Replacing residues in a nanobody against a DUF192 domain protein

The starting design is a nanobody (VHH) of 123 residues that has no dependable predicted position on its target, a DUF192 domain-containing protein from Myxococcia. All structures and binding effects here are computed predictions, not experimental findings.

Target sequence: MKRGRIPCFTLMTALLVLACSNADSEPPPDAWVEIESKRIAVELAETPADQAKGLGYREDLPWNTGMYFTYDRPAFYSFWMKGMRFPIDIVWIRAGRIVDLHRDVPFEPGGNGPTLQPREIIDAVLEVPAGYAAANGWRIGNRVRLDRPNEASNPTH

Starting nanobody: QVQLVESGGGLVQAGGSLRLSCAASGSISNIIGMGWYRQAPGKERELVAAISNRTKTYYADSVKGRFTISRDNAKNTVYLQMNSLKPEDTAVYYCNFQEGPEDAGGGFPEDYWGKGTPVTVSS

Residues are numbered sequentially along each chain, without an antibody numbering scheme. Every replacement is in the binder, and each mutant is built from and compared with the current lead, the best design so far.

1. N96L+G105Y puts two hydrophobic side chains into CDR3, where neither original residue has a reliable contact. Would the binder be predicted to hold the target more firmly? No, less firmly. The mutant also lacks a settled pose, so contacts cannot explain the decline, and neither replacement can be singled out.

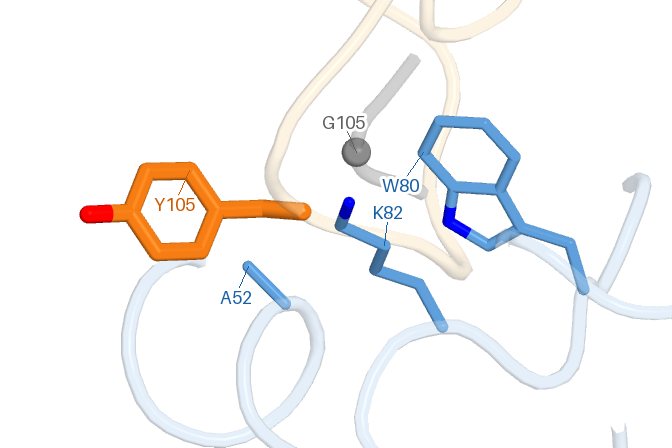
G105Y near target residues A52, W80 and K82, with the old side chain in gray, the new one in orange and the target's residues in blue. Only one of the repeated predictions is pictured each time, with dashes for its possible hydrogen bonds; the description keeps to bonds found in a majority of the models.

2. R54G removes a long, positive side chain from CDR2, again with no dependable contacts to go by. Is the predicted effect beneficial, detrimental or neutral? Neutral. The binder's placement remains uncertain, which leaves little to learn about this position. The starting design stays the current lead.

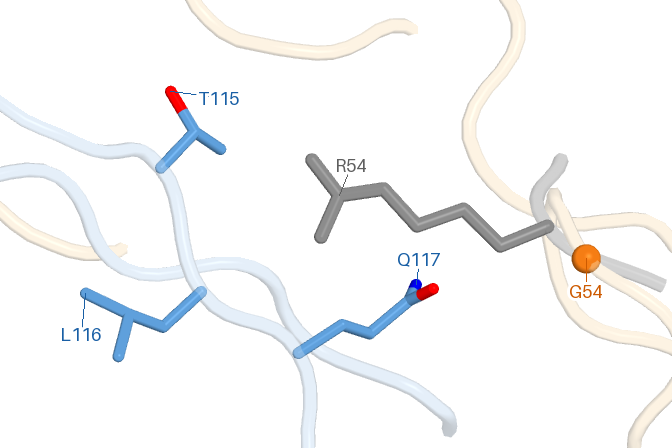
R54G with target residues T115, L116 and Q117.

3. E102Y exchanges a CDR3 glutamate, which has no established partner, for an aromatic ring. Does the mutant gain or lose predicted affinity? It gains, and a credible pose emerges. Y102 nestles against the target's Y71, Y77 and F79, while its backbone forms hydrogen bonds with the backbone of the target's S78 and W80. This aromatic patch probably welcomes a ring more than a charge that is costly to strip of water. The mutant becomes the current lead.

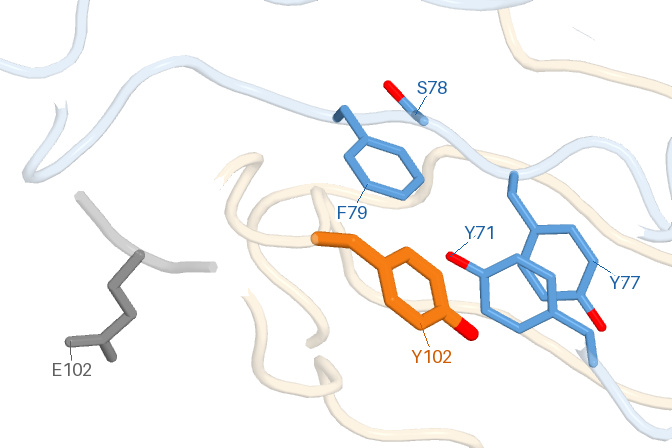
E102Y with target residues Y71, Y77, S78 and F79, the old binder laid onto the new pose.

4. Y58I alters a CDR2 tyrosine that lies against the target's F76, R94 and I121 and hydrogen-bonds to that arginine. Is the modelled interaction likely to be reinforced? No, it is severely undermined, and the pose becomes uncertain again. Isoleucine is hydrophobic too, but its branched shape presumably cannot stand in for a flat ring here.

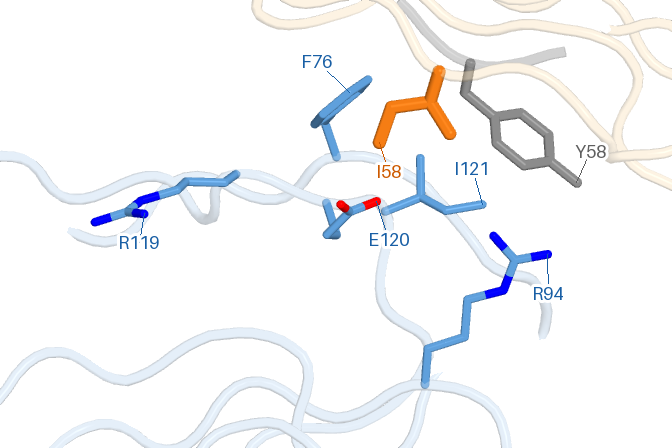
Y58I with target residues F76, R94, R119, E120 and I121.

5. Y58H puts a smaller ring in place of the same tyrosine, the partner of the target's F76, R94 and I121. Would the predicted hold be firmer? No, about as firm as before. H58 keeps the target's F76 and I121 but lets go of R94, and the binder's L47 and F108 lose contact with the target's I121 and Q51, respectively. The ring therefore seems to matter more than the hydrogen bond. The current lead keeps Y58.

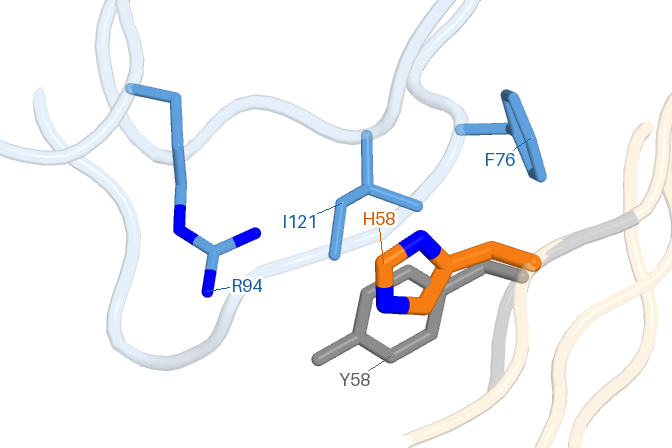
Y58H with target residues F76, R94 and I121.

6. D111N takes the charge from a CDR3 aspartate that forms a salt bridge with the target's R73. Should we expect it to help, harm or do nothing? It is predicted to harm. N111 manages only a hydrogen bond to that arginine. The binder's A104 gains a backbone bond to the target's K82, but its N53, P101 and Y102 lose contacts. Giving up the charge pair is the likeliest cause.

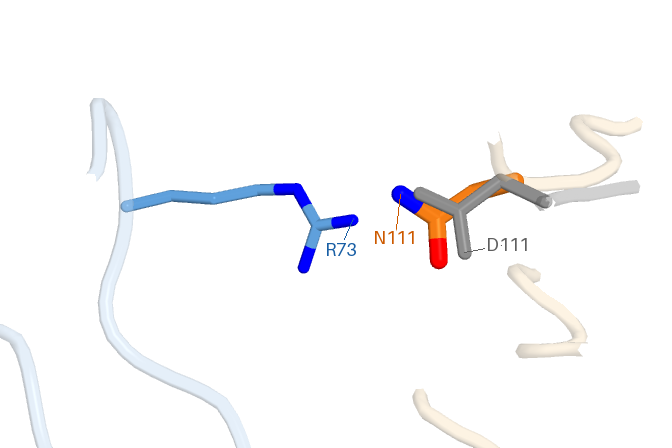
D111N with target residue R73.

7. K56Y replaces a CDR2 lysine resting against the target's F76 and R119. Does computed affinity rise or fall? It rises. Y56 keeps both partners and adds the target's P118. A broad ring plausibly covers phenylalanine and proline better than a flexible chain does, and the replacement also removes a positive charge beside an arginine. K56Y joins E102Y in the current lead.

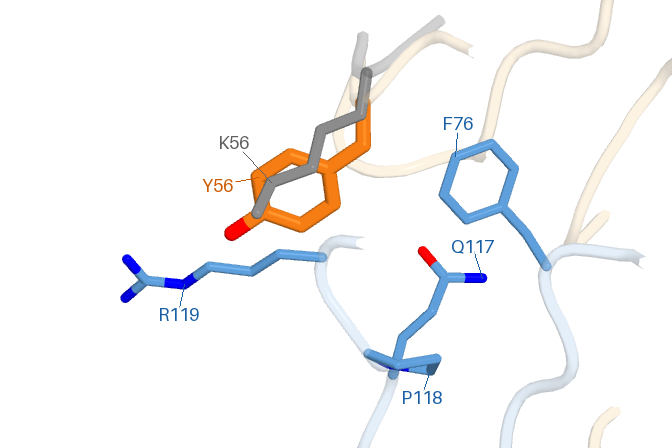
K56Y with target residues F76, Q117, P118 and R119.

8. Y58V+G107R changes the tyrosine now touching the target's F76 and I121, along with a CDR3 glycine whose backbone bonds to that of the target's Q51. Is the pair likely to strengthen the predicted interaction? No, it weakens it greatly. V58 reaches only the target's I121, R107 merely grazes its A52, and the binder's Y37 no longer lies against its R73. Losing the ring fits the isoleucine result, though the lost glycine bond may contribute too.

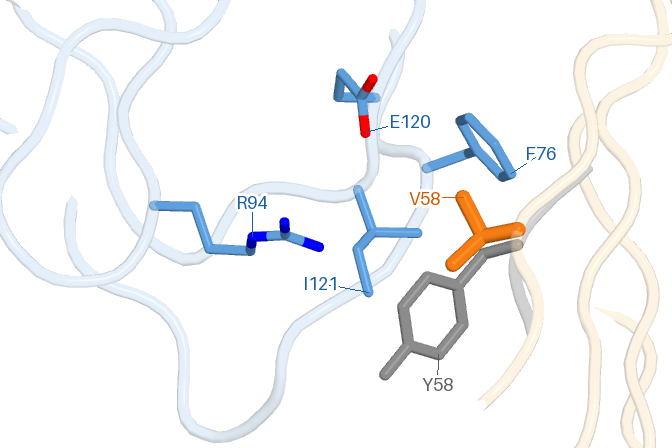
Y58V with target residues F76, R94, E120 and I121.

9. Y56V+G107H replaces the ring covering the target's F76, P118 and R119, and the glycine bonded to its Q51. Would this binder be expected to grip more firmly? No, far less firmly. V56 retains only the target's F76, and H107 just brushes its Q51 and A52. The binder's N53 and R54 lose their hold on the target's T115–Q117 stretch, although its G106 gains a backbone bond to the target's A52. Either a shrunken contact at 56 or bulk at 107 could be responsible.

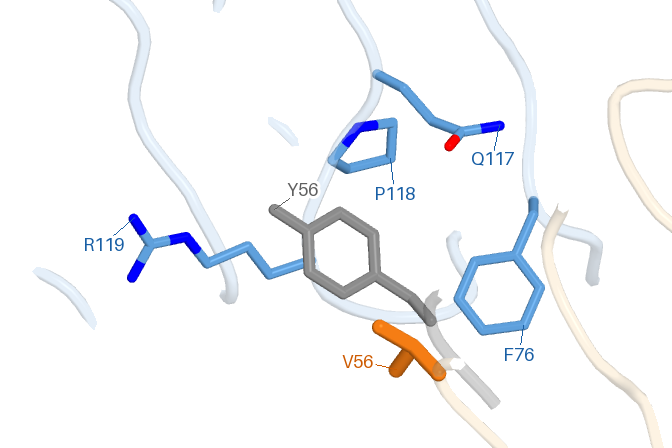
Y56V with target residues F76, Q117, P118 and R119.

10. Y102E+D111E returns glutamate to the position facing the target's Y71, Y77 and F79, and lengthens the acid paired with its R73. Is the computed effect beneficial, detrimental or neutral? Detrimental. E111 preserves the salt bridge, but E102 trades the aromatic contacts and the backbone bonds to the target's S78 and W80 for a backbone bond to its K82. The binder's G106 and G107 gain bonds, while its N53, R54 and P101 lose contacts. Given the third mutant, the missing tyrosine is the main suspect.

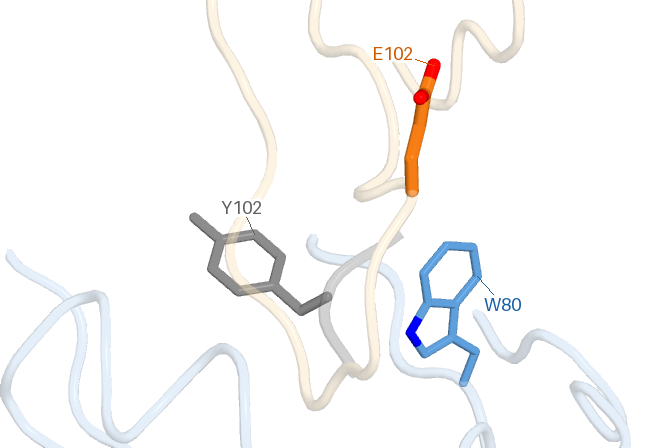
Y102E with target residue W80, the old binder laid onto the new pose.

11. G33Q adds a side chain to a CDR1 glycine that has no consistent contact with the target. Is predicted affinity gained or lost? It is gained. Q33 settles against the target's A75 and F76 and hydrogen-bonds to the backbone of the latter. Filling unused space while satisfying a backbone group apparently outweighs the hydrogen bonds lost by the binder's I32, D103 and G107. G33Q is carried into the current lead.

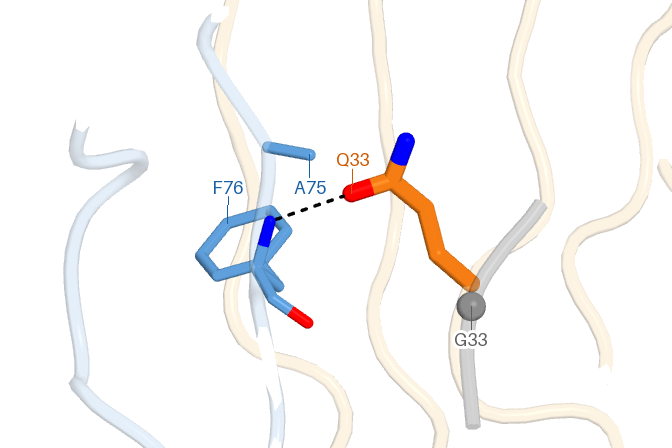
G33Q with target residues A75 and F76.

12. P101L+A104G changes two CDR3 residues: a proline lying against the target's S78 and W80, and an alanine that only skims its A52, K53, W80 and K82. Is the modelled interaction likely to be reinforced? Yes. L101 makes just a glancing contact with the target's A52, but G104 bonds to that residue backbone to backbone. The binder's I32, R54 and Y102 gain contacts with the target's Q117, T115 and S78, respectively. Both replacements free the backbone and may let the loop seat better, though their shares cannot be separated. Both enter the current lead.

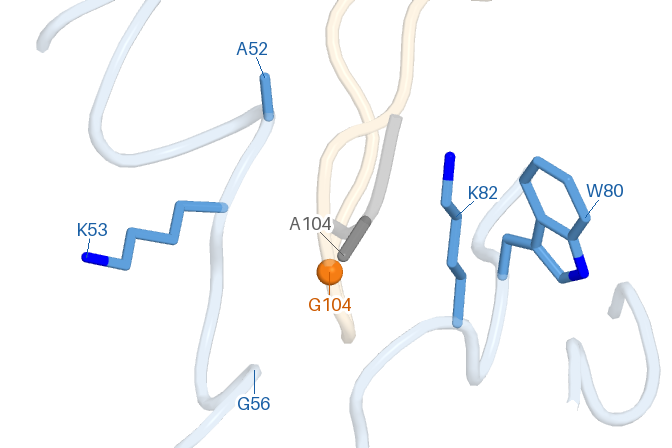
A104G with target residues A52, K53, G56, W80 and K82.

13. G106S+D111K replaces a CDR3 glycine bonded to the backbone of the target's W80, and reverses the charge facing its R73. Would the predicted hold tighten? No, it loosens. S106 loses the bond and only brushes its surroundings, while K111 pairs with the target's D72 instead. The binder's I32, Y37 and R54 also lose hydrogen bonds. The new salt bridge apparently does not make up for these losses, which could stem from either replacement.

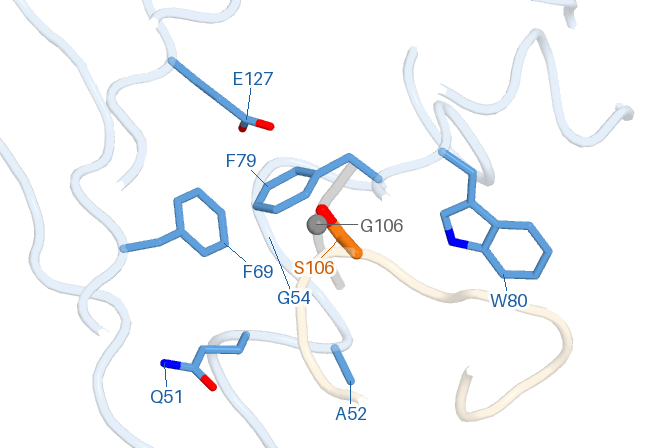
G106S with target residues Q51, A52, G54, F69, F79, W80 and E127.

14. Y58E puts an acid in place of the ring against the target's F76 and I121. Is it predicted to be beneficial, detrimental or neutral? Detrimental. Yet E58 keeps both contacts and forms a salt bridge with the target's R94, and the binder's N96 and G105 gain hydrogen bonds. The contacts alone do not explain this result. Perhaps a carboxylate beside hydrophobic residues costs more than the bridge returns.

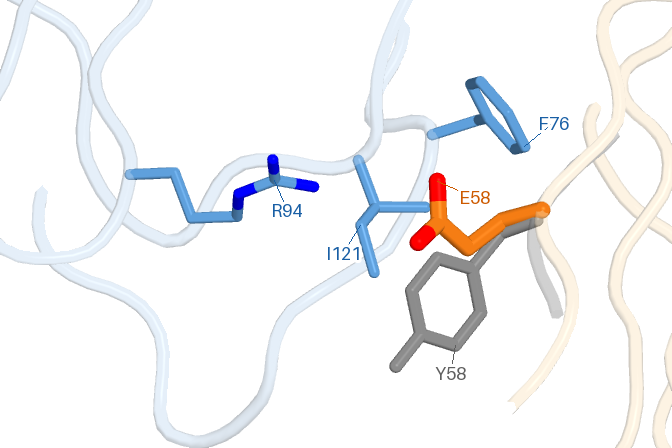
Y58E with target residues F76, R94 and I121.

15. N96E introduces a negative charge where a CDR3 asparagine only just reaches the target's R73. Does the mutant gain or lose computed affinity? Neither, as it is roughly conserved. E96 does form a salt bridge with that arginine, but the binder's D111 already supplies one, so a second acid may have little to add. The current lead keeps N96.

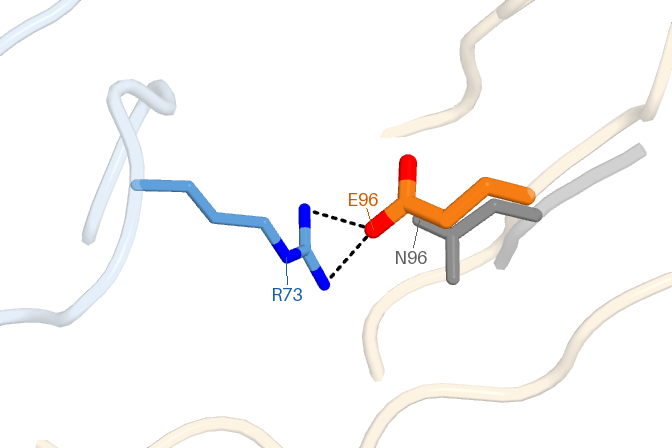
N96E with target residue R73.

16. N53K+Y58R brings two positive charges into CDR2, replacing an asparagine hydrogen-bonded to the target's Q117 and the ring against its F76 and I121. Is the predicted interaction likely to be reinforced? No, it is badly undermined. K53 bonds to the target's Q117 through backbone instead. R58 keeps the tyrosine's partners and pairs with the target's E120, but sits near its like-charged R94. The binder's I32 gains a contact, while its R54 loses contacts with the target's T115 and Q117. Repulsion and a disturbed CDR2 may both contribute.

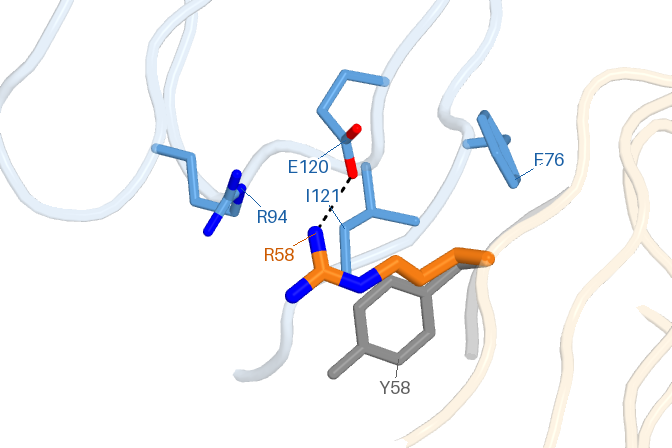
Y58R with target residues F76, R94, E120 and I121.

17. G105I enlarges a CDR3 glycine that lightly touches a broad area, including the target's K53–G56, W80 and K82. Would the binder be predicted to hold on more firmly? No, about as firmly as before. I105 rests against the target's Y57 and K82, and the binder's Q98 and L101 gain contacts, but its I32 and R54 lose some. The gains and losses seem to cancel, and the current lead keeps G105.

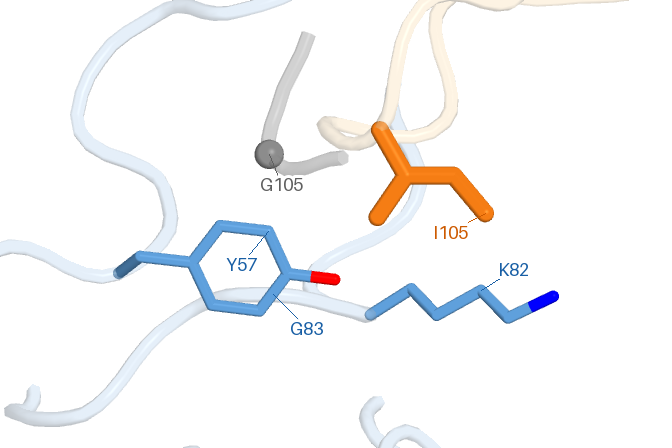
G105I with target residues Y57, K82 and G83, the old binder laid onto the new pose.

The best design overall is the twelfth mutant, carrying G33Q+K56Y+P101L+Y102 as listed in full here: G33Q+K56Y+P101L+E102Y+A104G. It is predicted to bind far better than the starting design, with a confidently modelled interface.

Final nanobody: QVQLVESGGGLVQAGGSLRLSCAASGSISNIIQMGWYRQAPGKERELVAAISNRTYTYYADSVKGRFTISRDNAKNTVYLQMNSLKPEDTAVYYCNFQEGLYDGGGGFPEDYWGKGTPVTVSS

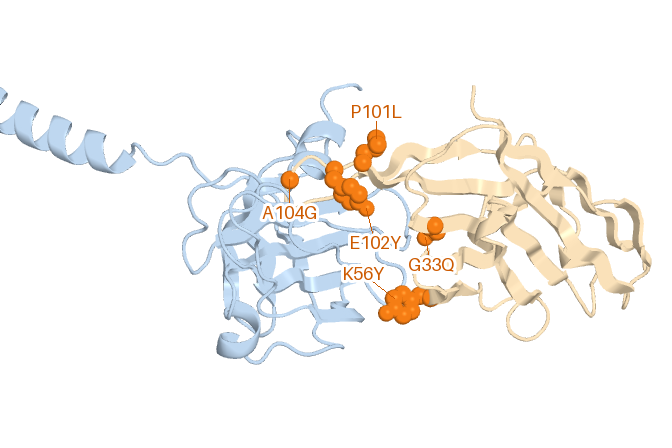
The whole final complex, with the target in pale blue, the binder in pale orange and the side chains that differ from the start as orange spheres.

The predictions favor a binder that covers the target's aromatic F76–W80 stretch with rings. Tyrosine at binder position 102 lies along the target's S78, F79 and W80. Tyrosine at 56 and a ring at 58, tyrosine or histidine, flank the target's F76 and extend to its P118, R119 and I121. Glutamine at 33 adds packing and a hydrogen bond to the backbone of that same phenylalanine.

Around this core, the predictions favor an acid at binder position 111 for the target's R73, and the binder's S52, N53 and R54 make polar contacts with the target's T115 and Q117. Glycines at binder positions 104, 106 and 107 bond to the target's backbone at A52, W80 and Q51, although their replacements were only tried in pairs.

The predictions argue against branched or charged side chains at binder position 58, glutamate at 102 and loss of the acid at 111, and less certainly against shrinking 56 or enlarging 106 and 107. An extra salt bridge is no guarantee of a predicted gain, least of all when it costs a well-placed ring.